User: The target is a DUF3737 family protein from Bacteroides.

Target sequence: MLRIEGKQIEAVDLDYLKREPDVIINTLNFELYSGLSIKQSIIDRLDLPAFLFHSEVVIRDCIIKEVQLSYCWFINGLEFTNNTILQEATFEAGGHNKKPFIMKENIFHGFLNFFDCQFGDTVYFSNNTLLEGCNLLGNKGEGYETLFDNGIIQHGNKGKLDLE

Starting minibinder: MRNYRFLLHVRHDDETGRARATVKLLDDGDEVQIEVEFEAPRRSDAMRLALDIQPIISALLGDDVELDVVRMKKRRRELSIEFDLRR

Modelled complex:
């Protein structure tokens, strides 16, 4: 389990993961076998596109400038709770979770992108503030619509959840 | 120490479900190219399958391989990743 707690980090990216002794990773195909826990931290870039996360991913109580998690597989789910994102966040073409995908009590200052997601287990999306909206529930009919194989539970959000 | 450049390019057609992954291994002006056509439901499935080509090539080279991502380009139907590979 990689634990990042109470830190100020310029980038959590492949190079960061490769330097950490508690990380079990295949850097050829971007498969992370160890869990990832990021708490109470300030991060400029969370930048792990095309990663397959085999274990839990917990991101809680953080301030993050930009999130790039496109093409990511969250096999053991995601907890993304009580974070403030200062710019854009993208989970485009992601999901593939066999455990809940949880986003609660976050503040997104930039657009939150879920284009082409395939969610294999329940998505919980509640009490988030979206200053520039997101496309979780609709993408203007541009194809590749987000799939919810086990549904979505959403409530208490402020901001648009669809592009119409 | 030898340096190779890997280029992985994945293209997916959402109307047909056809995907193409092209892997180029570039060494001092020479290249070896592998091209695979397959079916995948979405871009994410195609990308995941294509990424598994890289470990196979590494195993065929018989080396401890270290990859550094040089560039990632993302478009609606395609993804390109360029790596430096060191032995």
């Amino acid at each position: 389990m990689l634990r990042i707690e109470g830190k100020q980090i310029e980038a959590v990216d492949l190079d960061y993961l490769k330097r950490e002794p508690d990380v079990i990773i295949n850097t050829l195909n971007f498969e992370l076998y160890s869990g990832l826990s990021i708490k109470q931290s300030i991060i400029d870039r969370l930048d792990l596109p095309a990663f397959l996360f085999h274990s839990e991913v917990v991101i809680r109580d953080c301030i993050i400038k930009e999130v790039q998690l496109s093409y990511c597989w969250f096999i053991n789910g995601l907890e993304f709770t009580n974070n403030t994102i200062l710019q854009e966040a993208t989970f485009e073409a992601g999901g593939h979770n066999k455990k809940p995908f949880i986003m609660k009590e976050n503040i997104f200052h930039g657009f939150l992108n879920f284009f082409d997601c395939q969610f294999g287990d329940t998505v919980y999306f509640s009490n988030n503030t979206l200053l520039e909206g997101c496309n979780l529930l609709g993408n203007k009919g541009e194809g590749y619509e987000t799939l919810f194989d086990n549904g979505i539970i959403q409530h208490g959000n402020k901001g648009k959840l669809d592009l119409e | 120490m030898r340096n190779y450049r890997f280029l992985l390019h994945v293209r997916h057609d959402d109307e047909t479900g056809r995907a193409r992954a092209t892997v180029k291994l570039l060494d001092d002006g020479d290249e070896v190219q592998i091209e695979v056509e397959f079916e995948a439901p979405r871009r994410s499935d195609a990308m995941r399958l294509a990424l598994d080509i890289q470990p196979i090539i590494s195993a065929l080279l018989g080396d401890d391989v270290e990859l550094d991502v040089v560039r990632m380009k993302k478009r609606r139907r395609e993804l390109s990743i360029e790596f430096d590979l060191r032995r």

Model: All the structures and binding outcomes here are computed by a model, not measured.

User: The first step edits the binder with R48W and Q54F. In its first helix, Arg48 salt-bridges target Glu31, hydrogen-bonds to the backbone of Asn29 and Ala50, and rests on Leu52 and Trp73. Nearby Gln54 touches target Leu28. What happens?

Model: The variant ranks far lower, and the model cannot place it reliably. Tryptophan may be too bulky and rigid here, though either edit could be responsible.

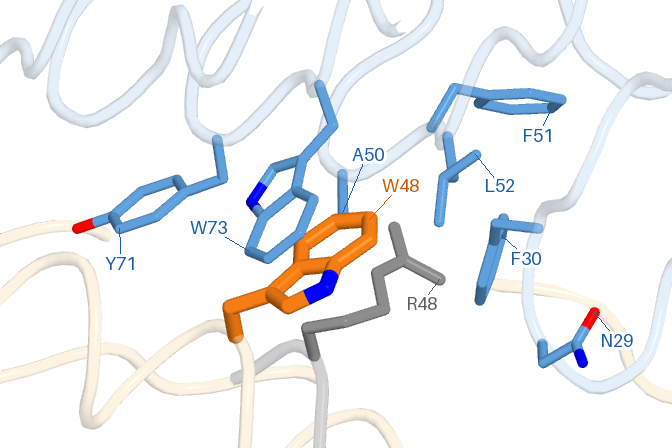
R48W near target Asn29, Leu52 and Trp73, with the old side chain gray, the new one orange and target residues blue. Dashes in these pictures mark polar contacts in a single prediction; some don't hold up in repeat predictions, and the text doesn't count them.

User: What about D52Y with M72A? Helix residue Asp52 hydrogen-bonds to target Asn29 near the like-charged Glu31, and strand residue Met72 lies against target Pro49.

Model: Predicted binding is reduced. Tyr52 hydrogen-bonds to Glu31 instead of Asn29, and Ala72 no longer reaches Pro49. Those losses may outweigh any relief from repulsion.

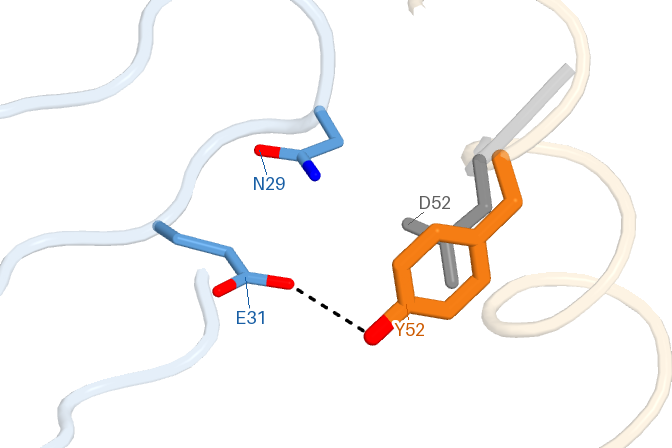
D52Y beside target Asn29 and Glu31.

User: And H12I with D14I? His12, on the first strand, grazes target Tyr144, while Asp14 in the following loop leans on it.

Model: This pair is predicted to bind much more weakly. Ile12 still only grazes Tyr144, Ile14 loses it, and binder Arg43 stops packing on target Tyr71. These small shifts don't readily explain so large a drop.

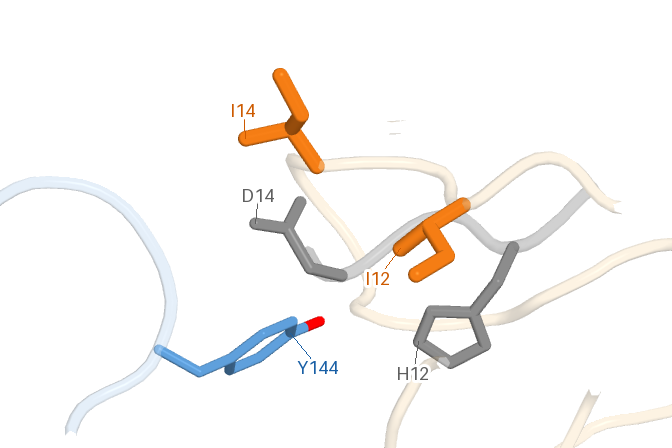
H12I and D14I near target Tyr144.

User: Next come D13A and R48Q. Strand residue Asp13 has no lasting target contact, while Arg48 has its network around target Glu31.

Model: It ranks far worse. Ala13 brushes target Tyr144, and Gln48 keeps only target Trp73. The shorter, neutral amide seems a poor substitute for arginine, though Ala13 may contribute.

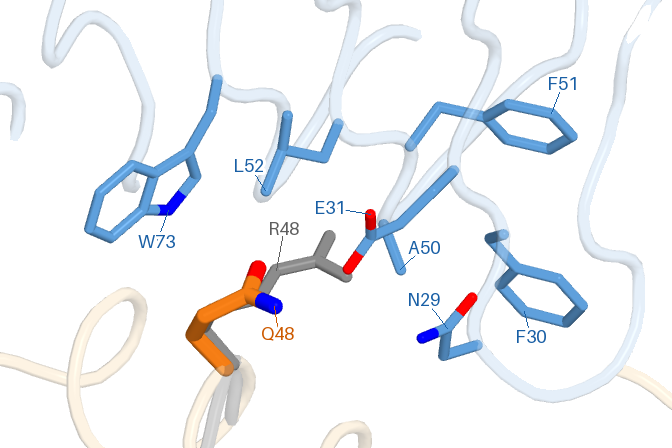
R48Q among target Asn29, Glu31 and Trp73.

User: How about R48I, again replacing that arginine, with D68N? Asp68, on the fourth strand, salt-bridges target Lys18 but sits near target Asp15.

Model: By the model, this is far less likely to bind, and no dependable arrangement emerges. Both edits remove a charge pairing, and branched isoleucine may also fit poorly.

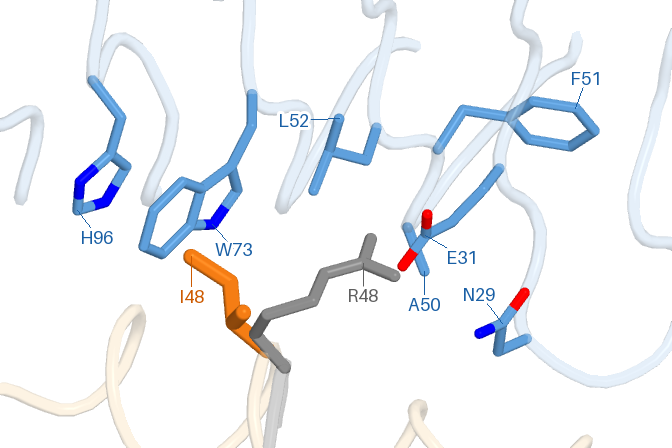
R48I overlaid on the parent sequence's pose, near target Glu31 and Trp73.

User: Suppose R48M replaces it, alongside L67N. Strand residue Leu67 touches target Leu28, and its backbone hydrogen-bonds to target Lys18.

Model: Predicted binding is essentially unchanged. Met48 retains only target Trp73, while Asn67 keeps leucine's contacts and adds hydrogen bonds to target Thr27. Those bonds may compensate, or flexible methionine may mimic arginine's stalk. Either way, the Glu31 salt bridge is not indispensable. The parent sequence stays.

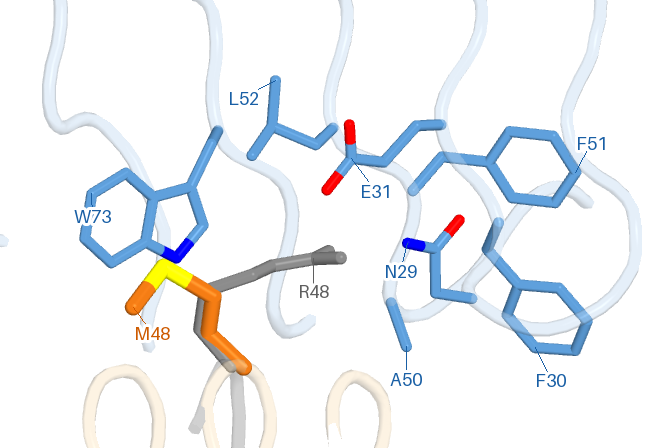
R48M near target Glu31, Leu52 and Trp73.

User: What of D14A and D45A? Asp14 leans on target Tyr144, and helix residue Asp45 just skims target Trp73, His96 and Gln118.

Model: The variant ranks about level and is not kept. Ala14 leaves Tyr144, binder His12 settles against it instead, and Ala45 skims only Trp73. Neither aspartate appears essential.

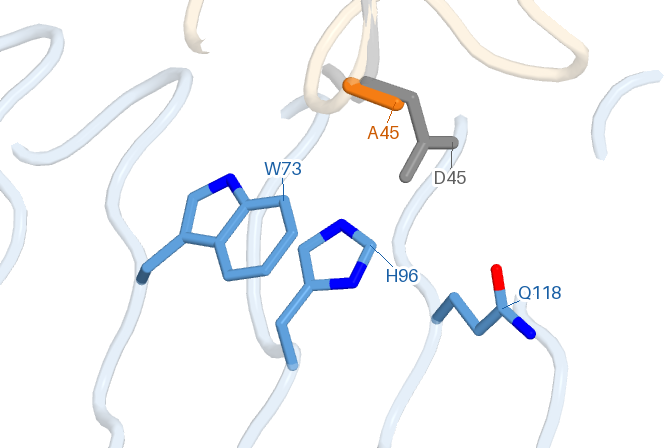
D45A near target Trp73, His96 and Gln118.

User: Now D45G, at that same lightly touching position, with R75Y. Strand residue Arg75 only brushes target Tyr71.

Model: Predicted binding is greatly reduced, with no trustworthy placement. Since alanine is tolerated at 45, glycine may loosen the helix, or the tyrosine may be disruptive.

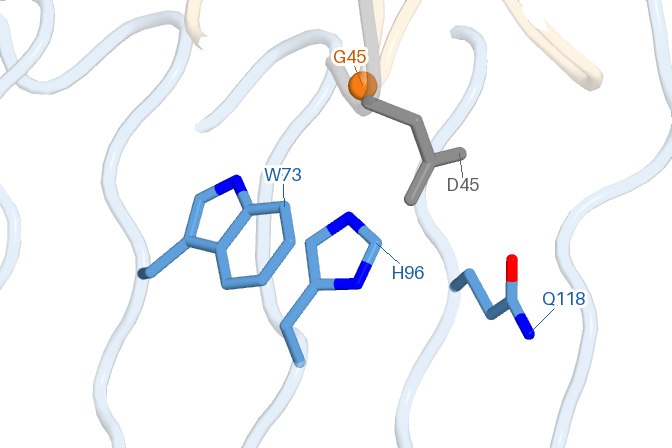
D45G beside target Trp73, His96 and Gln118.

User: And R43F with I81K? Helix residue Arg43 salt-bridges target Glu92 and Asp116, hydrogen-bonds to Tyr71, and touches Phe115 and Tyr144. Ile81, on the last strand, grazes target Phe30.

Model: They rank lower. Phe43 keeps only Tyr71, and Lys81 merely skims target Phe30, Pro49 and Ala50. A neutral ring cannot pair with the acids, which probably explains the decline.

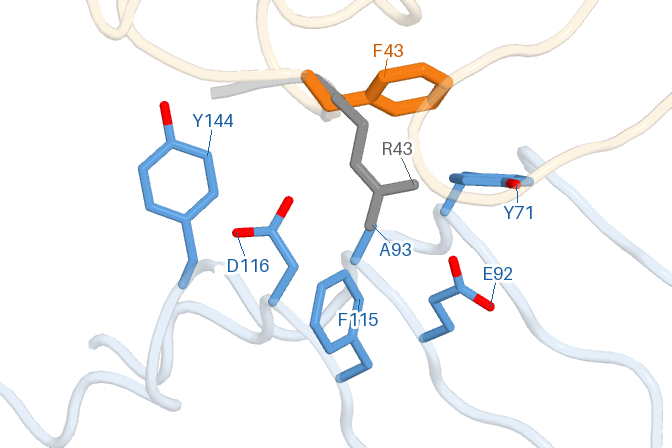
R43F among target Tyr71, Glu92 and Asp116.

User: What about R42E and S58I? Loop residue Arg42 salt-bridges target Asp116, hydrogen-bonds to the Glu145 backbone, and lies against Gln118, Tyr144 and Leu147. Helix residue Ser58 hardly reaches target Leu28.

Model: The model finds binding much less likely and settles on no reliable pose. Glutamate facing Asp116 would turn attraction into repulsion, a plausible cause, although Ile58 is not tested alone.

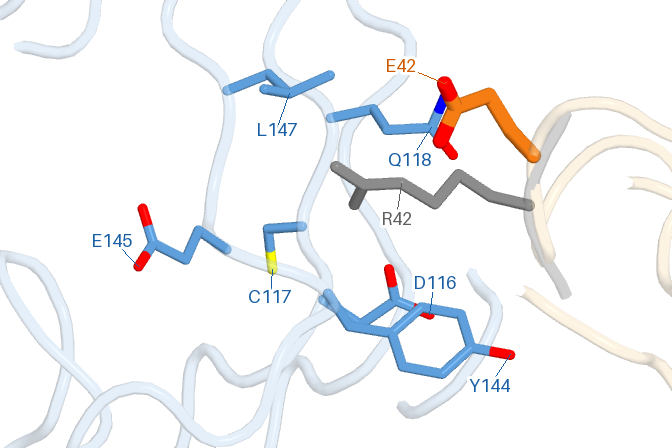
R42E superimposed on the parent sequence's pose, near target Asp116, Tyr144 and Glu145.

User: The next step is R48K with E66Q. Arg48 pairs with target Glu31, and strand residue Glu66 with target Lys18.

Model: This one is predicted to bind more weakly. Lys48 preserves the salt bridge and the packing on target Leu52 and Trp73, but not the hydrogen bonds to the target backbone. Gln66 loses Lys18. Either loss could matter, so charge at 48 is no guarantee.

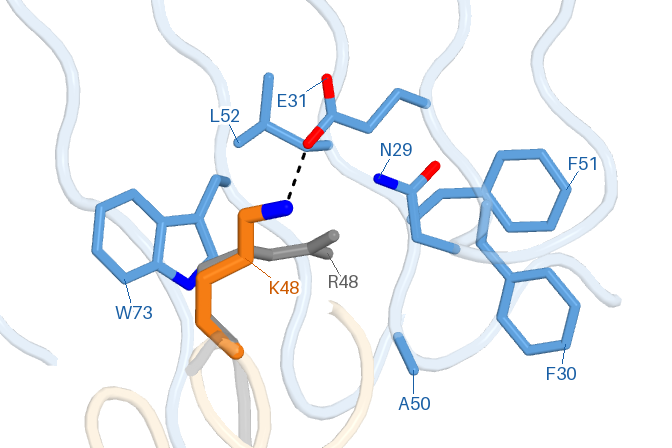
R48K near target Asn29, Glu31 and Ala50.

User: How do D14P and D45E fare? Asp14 rests on target Tyr144, and Asp45 skims target Trp73, His96 and Gln118.

Model: Predicted binding improves, making this the parent sequence. Glu45 hydrogen-bonds to Gln118, probably thanks to its extra length. Pro14 makes no steady contact but may stiffen the loop, while binder His12 packs on Tyr144. The edits' separate contributions are unknown.

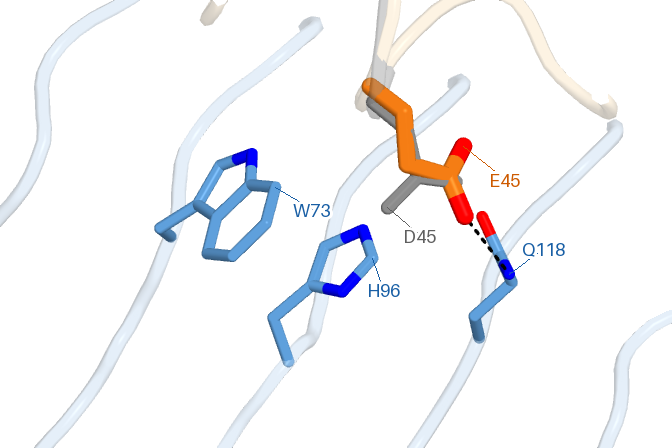
D45E beside target Trp73, His96 and Gln118.

User: On that parent sequence, what about D52N and R75G? Asp52 hydrogen-bonds to target Asn29 close to Glu31, and Arg75 has no stable target contact.

Model: The pair ranks higher, and both edits are carried forward. Asn52 keeps the Asn29 bond, which tyrosine loses, while shedding the negative charge beside Glu31. That is a likely reason, although Gly75, still out of contact, could help indirectly.

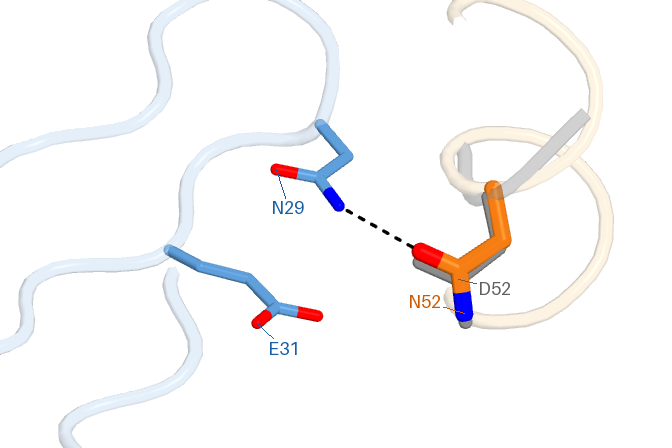
D52N beside target Asn29 and Glu31.

User: And S44A with F83Y? Helix residue Ser44 touches and hydrogen-bonds to target His96, and Phe83, on the last strand, meets target Phe30.

Model: They rank worse than the parent sequence. Tyr83 still meets Phe30. Ala44 packs on target Ala93 and His96 but lacks a hydroxyl for the hydrogen bond, and binder His12 and Gly17 lose target Tyr144. Those lost contacts may be the cost.

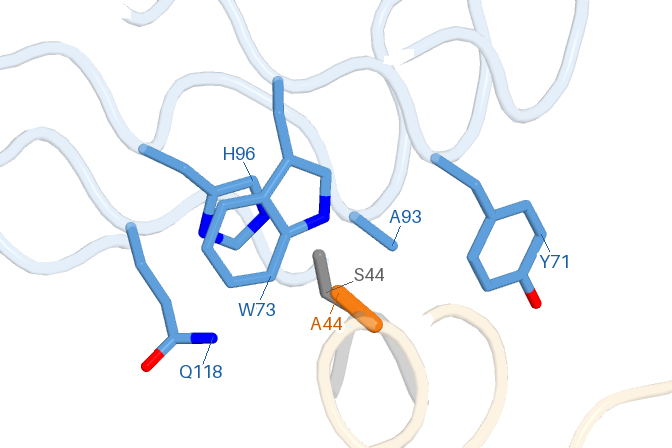
S44A near target Ala93 and His96.

User: What about L67F and L79E, both on strands? Leu67 lies against target Leu28, and Leu79 against target Tyr71.

Model: Binding is less likely, by the model. Both contacts persist, but binder Val69 loses target Phe30, and hydrogen bonds to Leu28 and Tyr144 disappear. The larger ring may nudge its neighbours, or glutamate may suit an aromatic surface poorly.

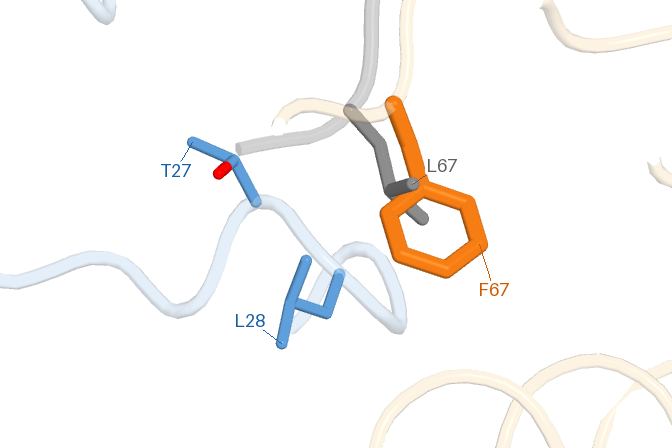
L67F near target Thr27 and Leu28.

User: Then R48E with M72F? Arg48 has its network around target Glu31, and Met72 touches target Pro49.

Model: Predicted binding falls sharply, and the binder shifts position. Glu48 keeps target Trp73 and forms a backbone hydrogen bond with Tyr71, but loses arginine's polar network. Phe72 spreads over target Pro49, Ser70 and Tyr71. Repulsion from Glu31 is a plausible cause, perhaps compounded by the ring's bulk.

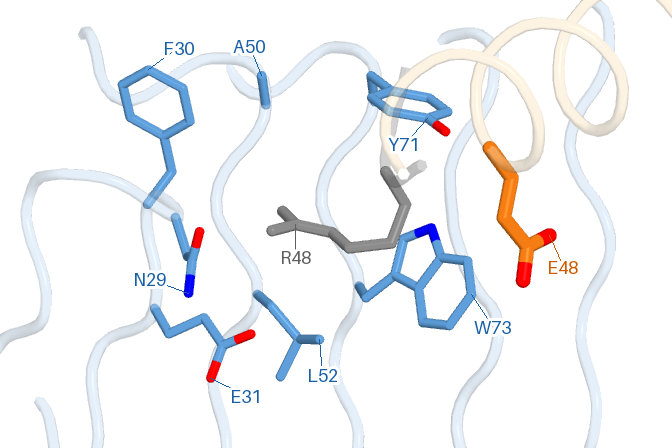
R48E near target Glu31, Tyr71 and Trp73.

User: Which design ranks best overall?

Model: The one carrying D14P, D45E, D52N and R75G. It ranks far above the start, with a confidently predicted interface.

Final sequence: MRNYRFLLHVRHDPETGRARATVKLLDDGDEVQIEVEFEAPRRSEAMRLALNIQPIISALLGDDVELDVVRMKKGRRELSIEFDLRR

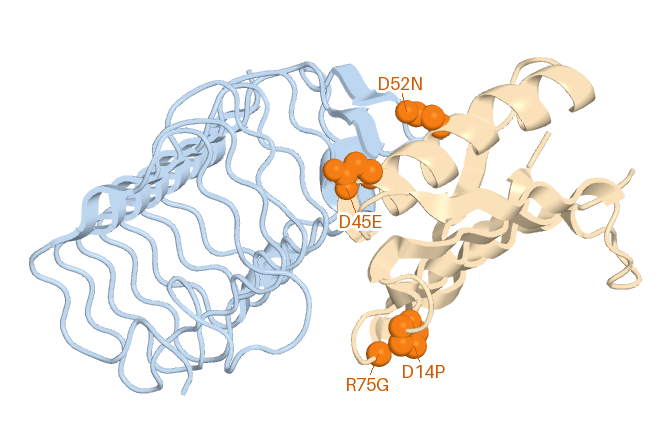
The final complex, with the target pale blue, the binder pale orange and side chains that differ from the start as orange spheres.

User: What does this target want from a binder?

Model: The predictions favor arginines at binder positions 42, 43 and 48, facing target Asp116, Glu92 and Glu31. At 48, arginine also bonds to the target backbone and packs on Trp73. Only methionine, paired with Asn67, holds level as a replacement.

Around these, they favor hydrogen-bonding side chains: serine at 44 for target His96, glutamate at 45 for Gln118, and neutral asparagine at 52 for Asn29. Binder Leu51, Pro55, Leu67, Val69 and Phe83 cover target Leu28 and Phe30, while Met72 meets Pro49 and Leu79 meets Tyr71. Pro14 and Gly75 accompany the gains without steady contacts.

The predictions disfavor acids at 42 or 48, aromatic replacements at 43, 48 or 52, and glycine at helix position 45. Because every step pairs edits, each single-position preference remains an inference.